A glycine, with no side chain to cover the backbone, sat within a helix of the target, a DUF5678 domain-containing protein from Planctomycetota. Around it lay the site addressed by a nanobody. All structures and binding outcomes described here came from computation, not experiment.

Target sequence: MDPQAYRENRAKFPLRELAKYQGQWVAFSLDGARIIASSEDLGTLDKLIVERGENPEQVALERIDLDDVCLGGAELR

Starting nanobody: QVQLQESGGGLVQAGGSLRLSCAVSGIIFSDYSFYWYRQAPGKQRELVAIISSSGKTRYADSAKGRFTISRDNTKNTVYLQMDNLKPEDTAVYYCNAWNPQGDYWGQGTQVTVSS

The predicted pose of the binder on its target:
Amino acid sequence: MDPQAYRENRAKFPLRELAKYQGQWVAFSLDGARIIASSEDLGTLDKLIVERGENPEQVALERIDLDDVCLGGAELR
Amino acid sequence: QVQLQESGGGLVQAGGSLRLSCAVSGIIFSDYSFYWYRQAPGKQRELVAIISSSGKTRYADSAKGRFTISRDNTKNTVYLQMDNLKPEDTAVYYCNAWNPQGDYWGQGTQVTVSS
Repeated sequence: MDPQAYRENRAKFPLRELAKYQGQWVAFSLDGARIIASSEDLGTLDKLIVERGENPEQVALERIDLDDVCLGGAELR
Repeated sequence: QVQLQESGGGLVQAGGSLRLSCAVSGIIFSDYSFYWYRQAPGKQRELVAIISSSGKTRYADSAKGRFTISRDNTKNTVYLQMDNLKPEDTAVYYCNAWNPQGDYWGQGTQVTVSS
């Protein structure tokens, strides 16, 4: 995996789009450009990745928690 | 015909260890990925650990650094080594075998961690 390519492509997802996945695990392609699958349950996500013809070992997993990003430092002010 | 039999649960004090086993019959063991789930009373069932048919592993955040999933293809058995157990690990633990052709579950084994 190329971490720089991942970060650059991953950063192109708008927060509004990512908000749809709040509280879920999301599998991104290794280049960060595509969402492969999502689920609240990591086990279900693993199975969905296989069902969609992808390799669970060749994805990047992120838990989407936009409250932590947006509210962590600012909310208490 | 397909059987997943969990064992190794029990009562243990916090900080202790347990090793769960899942003995599997009625399937071609090497064709399946295996999952340990757990369910505490009043809570949703949650994933603990995954081991793929090729032996690659993945862990829930609550299990990382404390639990180790493994498989022995010669004994058709999946293991969950649980170390540094905490009261919040108290749950029924389930073994799950899955591939696109089949989805099989054991009956579960109780793990109780006292403080």

Numbering ran sequentially along each chain, not by an antibody scheme. The glycine was Gly43, and the target's helical surface also offered hydrophobic Leu42 and Val50, acidic Asp46 and Glu51, and basic Lys47. Its loops contributed Asp41, Pro56 and Glu57. Each step made replacements in the baseline, the best design up to then, and was judged against it.

S52T/Y59M, placed in the starting design, shifted predicted binding very unfavorably. In the binder's CDR2, Ser52 had hydrogen-bonded to the target's Glu57, while Tyr59 only grazed the target's Leu42. The variant could not be posed reliably, and neither replacement could be blamed alone. Both were dropped.

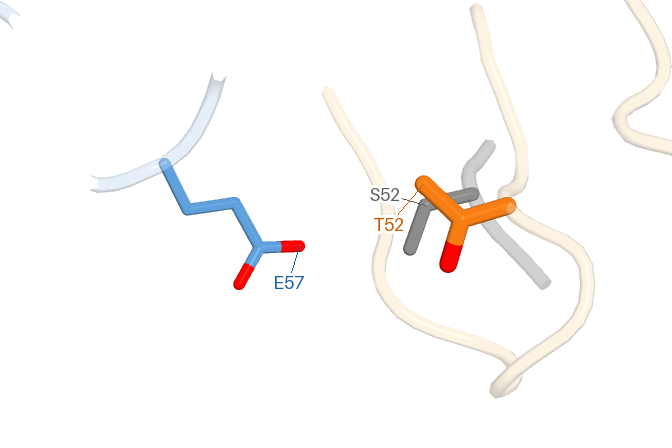
S52T is shown beside the target's Glu57, with the old side chain gray, the new one orange and target residues blue. These views use one predicted model apiece and draw its polar contacts as dashes; the text counts only contacts that most of the models share.

The next step scored S54L, and the predicted verdict was a loss. The binder's Ser54, also in CDR2, had hydrogen-bonded to the target's Glu57. Leucine, lacking a hydroxyl, made no lasting contact, which suggested that a polar group better suited this acidic neighbor. Serine stayed.

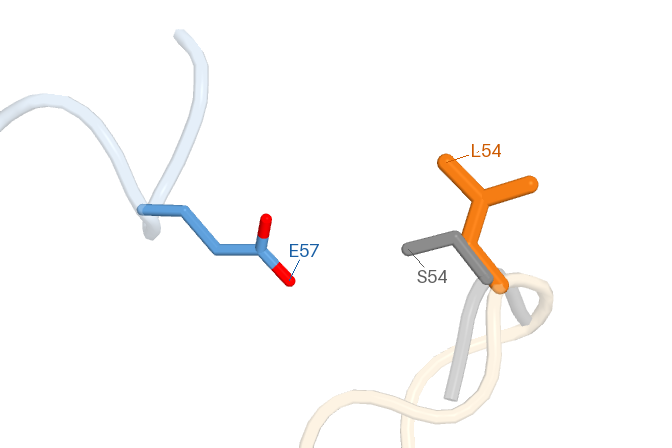
S54L is shown with the target's Glu57.

P100L made predicted binding stronger. In CDR3, the binder's Pro100 had rested on the target's Val50, and leucine reached Glu51 as well. Wider coverage of the helix probably outweighed the disappearance of the hydrogen bond from binder Ser54 to target Glu57. This became the baseline.

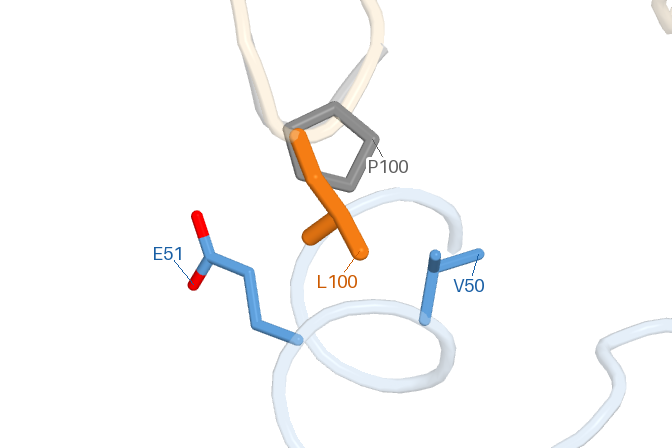
P100L is shown with the target's Val50 and Glu51.

I50V/S52T shifted modelled binding sharply for the worse. The binder's Ile50, in CDR2, had lain against the target's Asp46, and Ser52 by now only brushed Glu57. No trustworthy pose emerged, and the pair was discarded. Thr52 had appeared in both badly performing pairs, but was never tested alone.

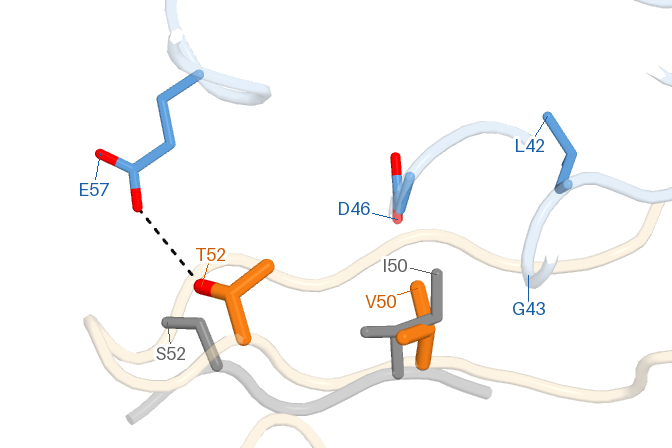
I50V/S52T is shown with the target's Leu42, Gly43, Asp46 and Glu57.

For L100E, the computed verdict was a large loss. The binder's Leu100 had covered the target's Val50 and Glu51, whereas the glutamate variant found no dependable pose. A negative charge was presumably unwelcome between a hydrophobic side chain and another acid. Leucine remained.

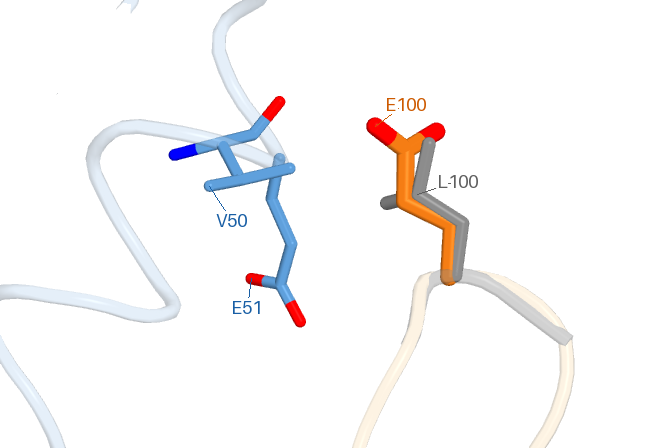
L100E, laid onto the earlier design's pose, is shown with the target's Val50 and Glu51.

W98Y made expected binding weaker. The binder's Trp98, in CDR3, had spanned the target's Lys47, Val50 and Glu51. Tyrosine still lay on Lys47 and Val50 but met Glu51 through a hydrogen bond. Although binder Ser52 and Ser54 regained bonds to target Glu57, the broader indole ring apparently served better, and it was retained.

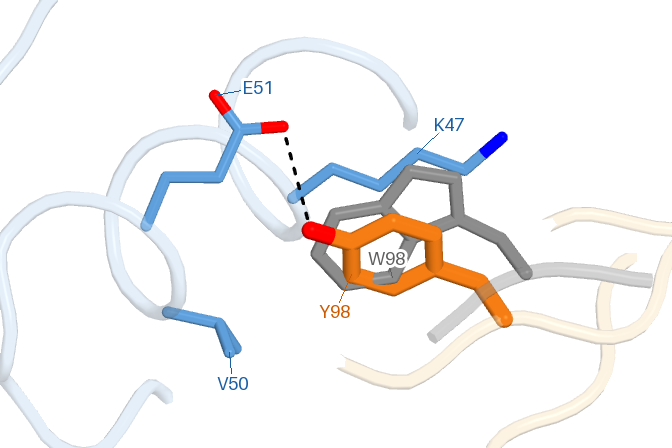
W98Y is shown with the target's Lys47, Val50 and Glu51.

L100F, introduced into the baseline, moved predicted binding far in the unfavorable direction and was set aside. Phenylalanine touched the target's Val50 and Glu51, as leucine had. Elsewhere, binder Asp103 gained a salt bridge to target Lys47, while binder Leu47 lost a backbone hydrogen bond to Asp41 and binder Arg58 left Leu42. The rigid ring may have nudged the nanobody out of place, though the local contacts did not explain the drop.

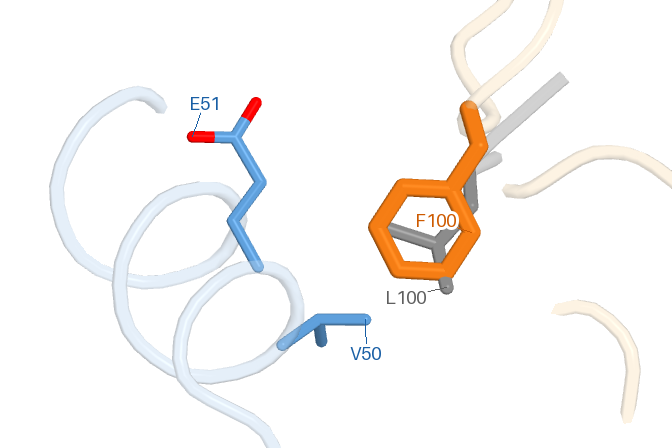
L100F is shown with the target's Val50 and Glu51.

S52R was scored next, and the prediction was a gain. Where the binder's serine had scarcely reached the target's Glu57, arginine formed a salt bridge with Asp46 and lay against Pro56 and Glu57. Its length and positive charge seemed well matched to this acidic stretch between helix and loop. Binder Arg58 lost contact with target Leu42, but the replacement joined the baseline.

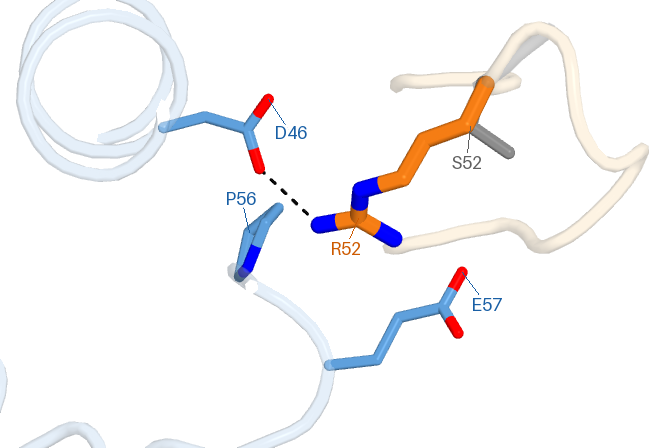
S52R is shown with the target's Asp46, Pro56 and Glu57.

S54T/K56N made computed binding stronger. The binder's Ser54 was again hydrogen-bonded to the target's Glu57 in the baseline, and threonine preserved that bond. Nearby in CDR2, asparagine leaned on Glu57 as lysine had. These unchanged contacts did not account for the improvement, and neither replacement could take sole credit. Both were carried forward.

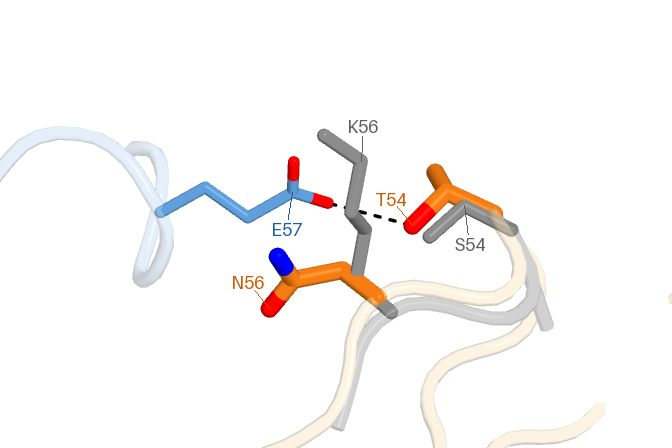
S54T/K56N is shown with the target's Glu57.

Y35W shifted predicted binding unfavorably. The binder's Tyr35, in CDR1, had covered the target's Gly43, Asp46 and Lys47 and hydrogen-bonded to Asp46. A helical glycine leaves room for a flat ring, and tryptophan covered the same residues, but bonded to the Gly43 backbone instead. The tyrosine hydroxyl's bond probably mattered, as even a new salt bridge from binder Arg58 to Asp46 did not compensate. Tyrosine was kept.

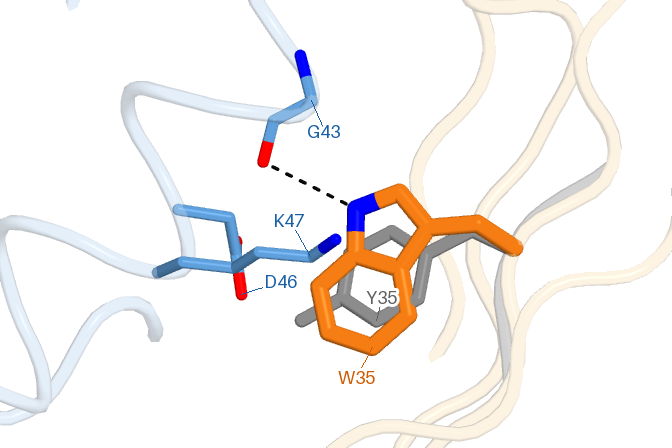
Y35W is shown with the target's Gly43, Asp46 and Lys47.

On I50N/W98E, the modelled verdict was a heavy loss. The binder's Ile50 had pressed on the target's Asp46, and Trp98 on Lys47, Val50 and Glu51. With both made polar, no credible pose remained. Lost hydrophobic surface and an acid near target Glu51 were plausible but inseparable causes. The baseline stood.

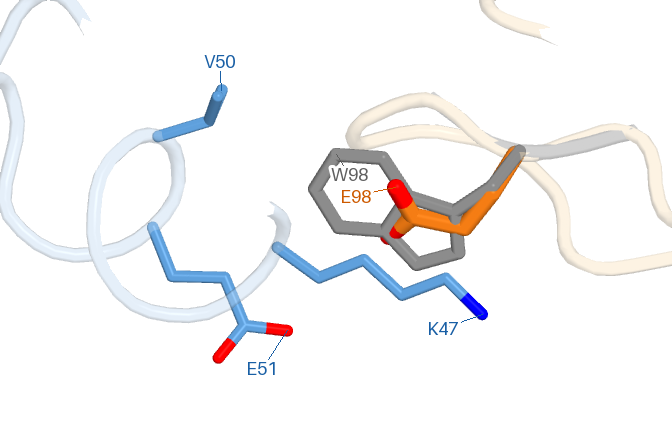
W98E, laid onto the earlier design's pose, is shown with the target's Lys47, Val50 and Glu51.

W98L/L100F made predicted binding much weaker. The binder's Leu98 sat on the target's Asp46, Lys47 and Val50, no longer reaching Glu51, and Phe100 merely skimmed Val50. Binder Tyr35 came off target Lys47, and framework Tyr37 lost its bond to target Asp41. Moving the aromatic ring along CDR3 seemed to reseat the interface, though phenylalanine had also fared badly alone. Neither was adopted.

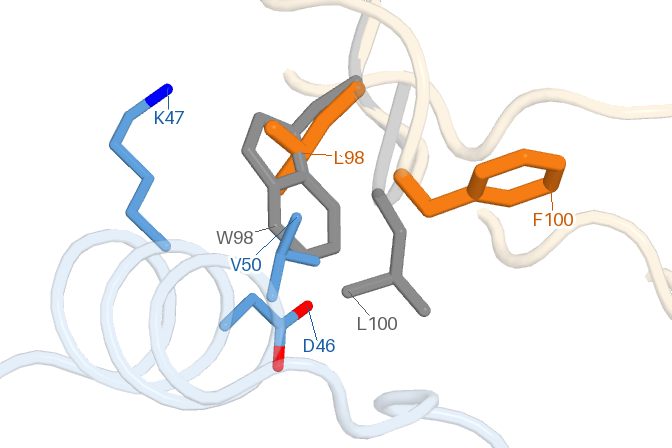
W98L/L100F is shown with the target's Asp46, Lys47 and Val50, the old binder laid onto the new pose.

Y35F/W98R, placed in the baseline, shifted expected binding strongly for the worse. It removed the binder hydroxyl that had bonded to the target's Asp46 and put a positive charge where tryptophan had lain on target Lys47. Either could have contributed, but the pose was too uncertain to interpret. The pair was abandoned.

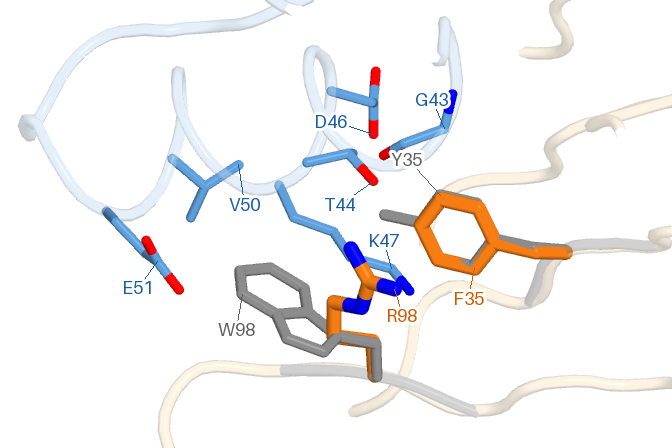
Y35F/W98R, laid onto the earlier design's pose, is shown with target residues including Gly43, Asp46, Lys47 and Val50.

I50T drew a computed verdict of a large loss. The binder's isoleucine had fitted against the target's Asp46, which the smaller, more polar threonine hardly reached. A new hydrogen bond from binder Asn56 to target Glu57 did not make up for it. Position 50 apparently needed nonpolar bulk even beside an acid, consistent with the earlier valine and asparagine pairs. Isoleucine stayed.

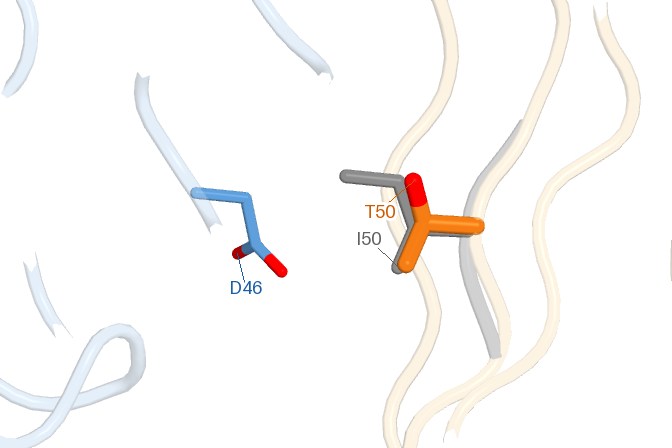
I50T is shown with the target's Asp46.

N56Q/N96Y made modelled binding far weaker. The binder's Gln56 rested on the target's Glu57 as asparagine had. In CDR3, Tyr96 kept asparagine's hydrogen bond to target Lys47 and added packing there, while binder Tyr35 stopped packing against Asp46. Crowding by the new ring was possible, but the step did not isolate it. Both asparagines remained.

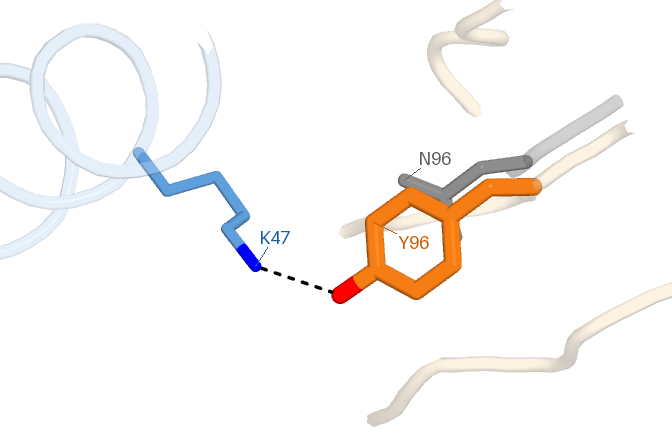
N96Y is shown with the target's Lys47.

R52S, returning serine to the baseline, shifted predicted binding unfavorably. The binder lost its salt bridge to the target's Asp46 and its packing on Pro56, leaving a faint touch on Glu57. Although binder Asn56 gained a hydrogen bond to Glu57, the reversal supported the case for arginine, which was retained.

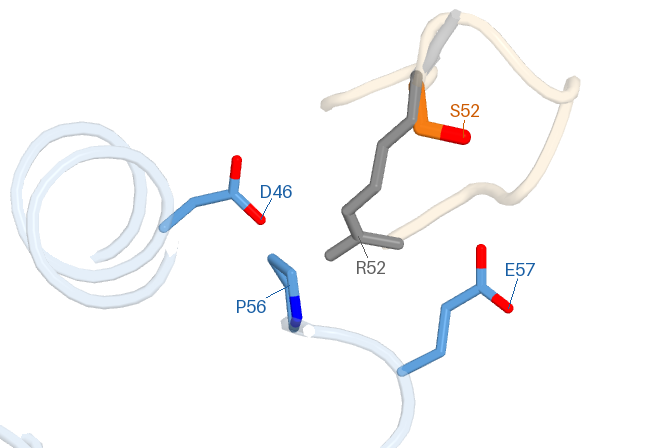
R52S is shown with the target's Asp46, Pro56 and Glu57.

Y35H/W98Y was scored, and the predicted verdict was a loss. The binder's His35 touched the target's Gly43 and Lys47 but missed Asp46. Tyr98 lay on Lys47 and Val50 and hydrogen-bonded to Glu51 and the Lys47 backbone. Binder Asp103 gained a salt bridge to Lys47, while binder Tyr37 lost its bond to Asp41. W98Y had already done worse alone, so histidine's share was unclear. Neither was kept.

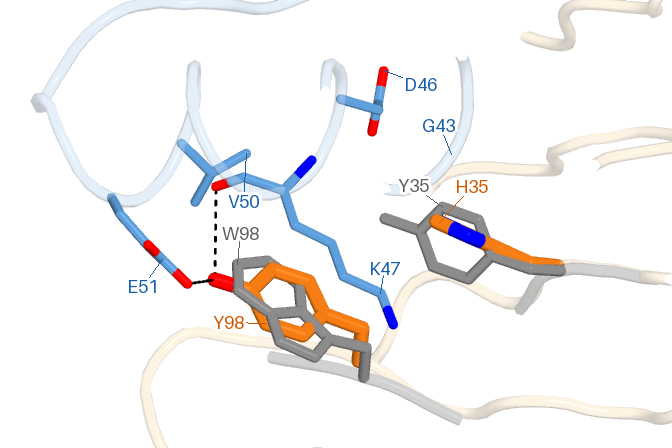
Y35H/W98Y is shown with the target's Gly43, Asp46, Lys47, Val50 and Glu51.

The best design overall therefore carried S52R/S54T/K56N/P100L. Its predicted binding was far better than that of the start, and its interface was modelled with confidence.

Final nanobody: QVQLQESGGGLVQAGGSLRLSCAVSGIIFSDYSFYWYRQAPGKQRELVAIIRSTGNTRYADSAKGRFTISRDNTKNTVYLQMDNLKPEDTAVYYCNAWNLQGDYWGQGTQVTVSS

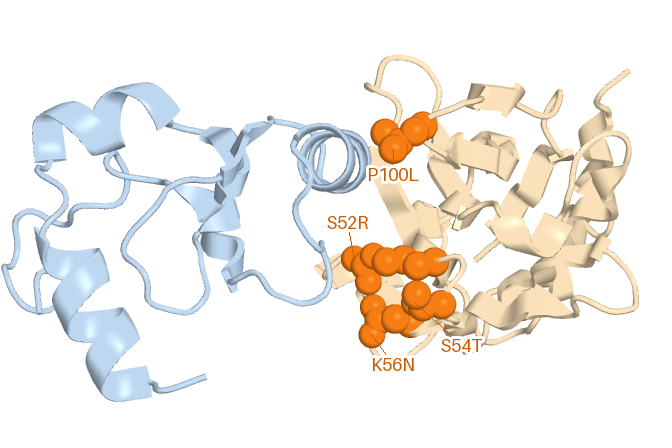
The final complex is shown with the target pale blue, the binder pale orange and side chains differing from the start as orange spheres.

For this target, the predictions favored close coverage of the helix with well-placed polar partners. The binder did best with Tyr35 over Gly43 and bonded to Asp46, a bulky aliphatic Ile50 against Asp46, a broad Trp98 across Lys47, Val50 and Glu51, and a flexible, nonpolar Leu100 on Val50 and Glu51. Its long, positive Arg52 linked Asp46 to the target's loop, where small polar side chains at binder positions 54 and 56 met Glu57. Binder Asn96 bonded to Lys47, while Tyr37, Leu47 and Arg58, never varied, completed the interface.

The predictions disfavored an acid or aromatic ring at binder position 100, a smaller polar residue at 50, leucine at 54, and departures from Tyr35 or Trp98, though several of those were tested only in pairs. New hydrogen bonds and salt bridges elsewhere repeatedly failed to offset such replacements.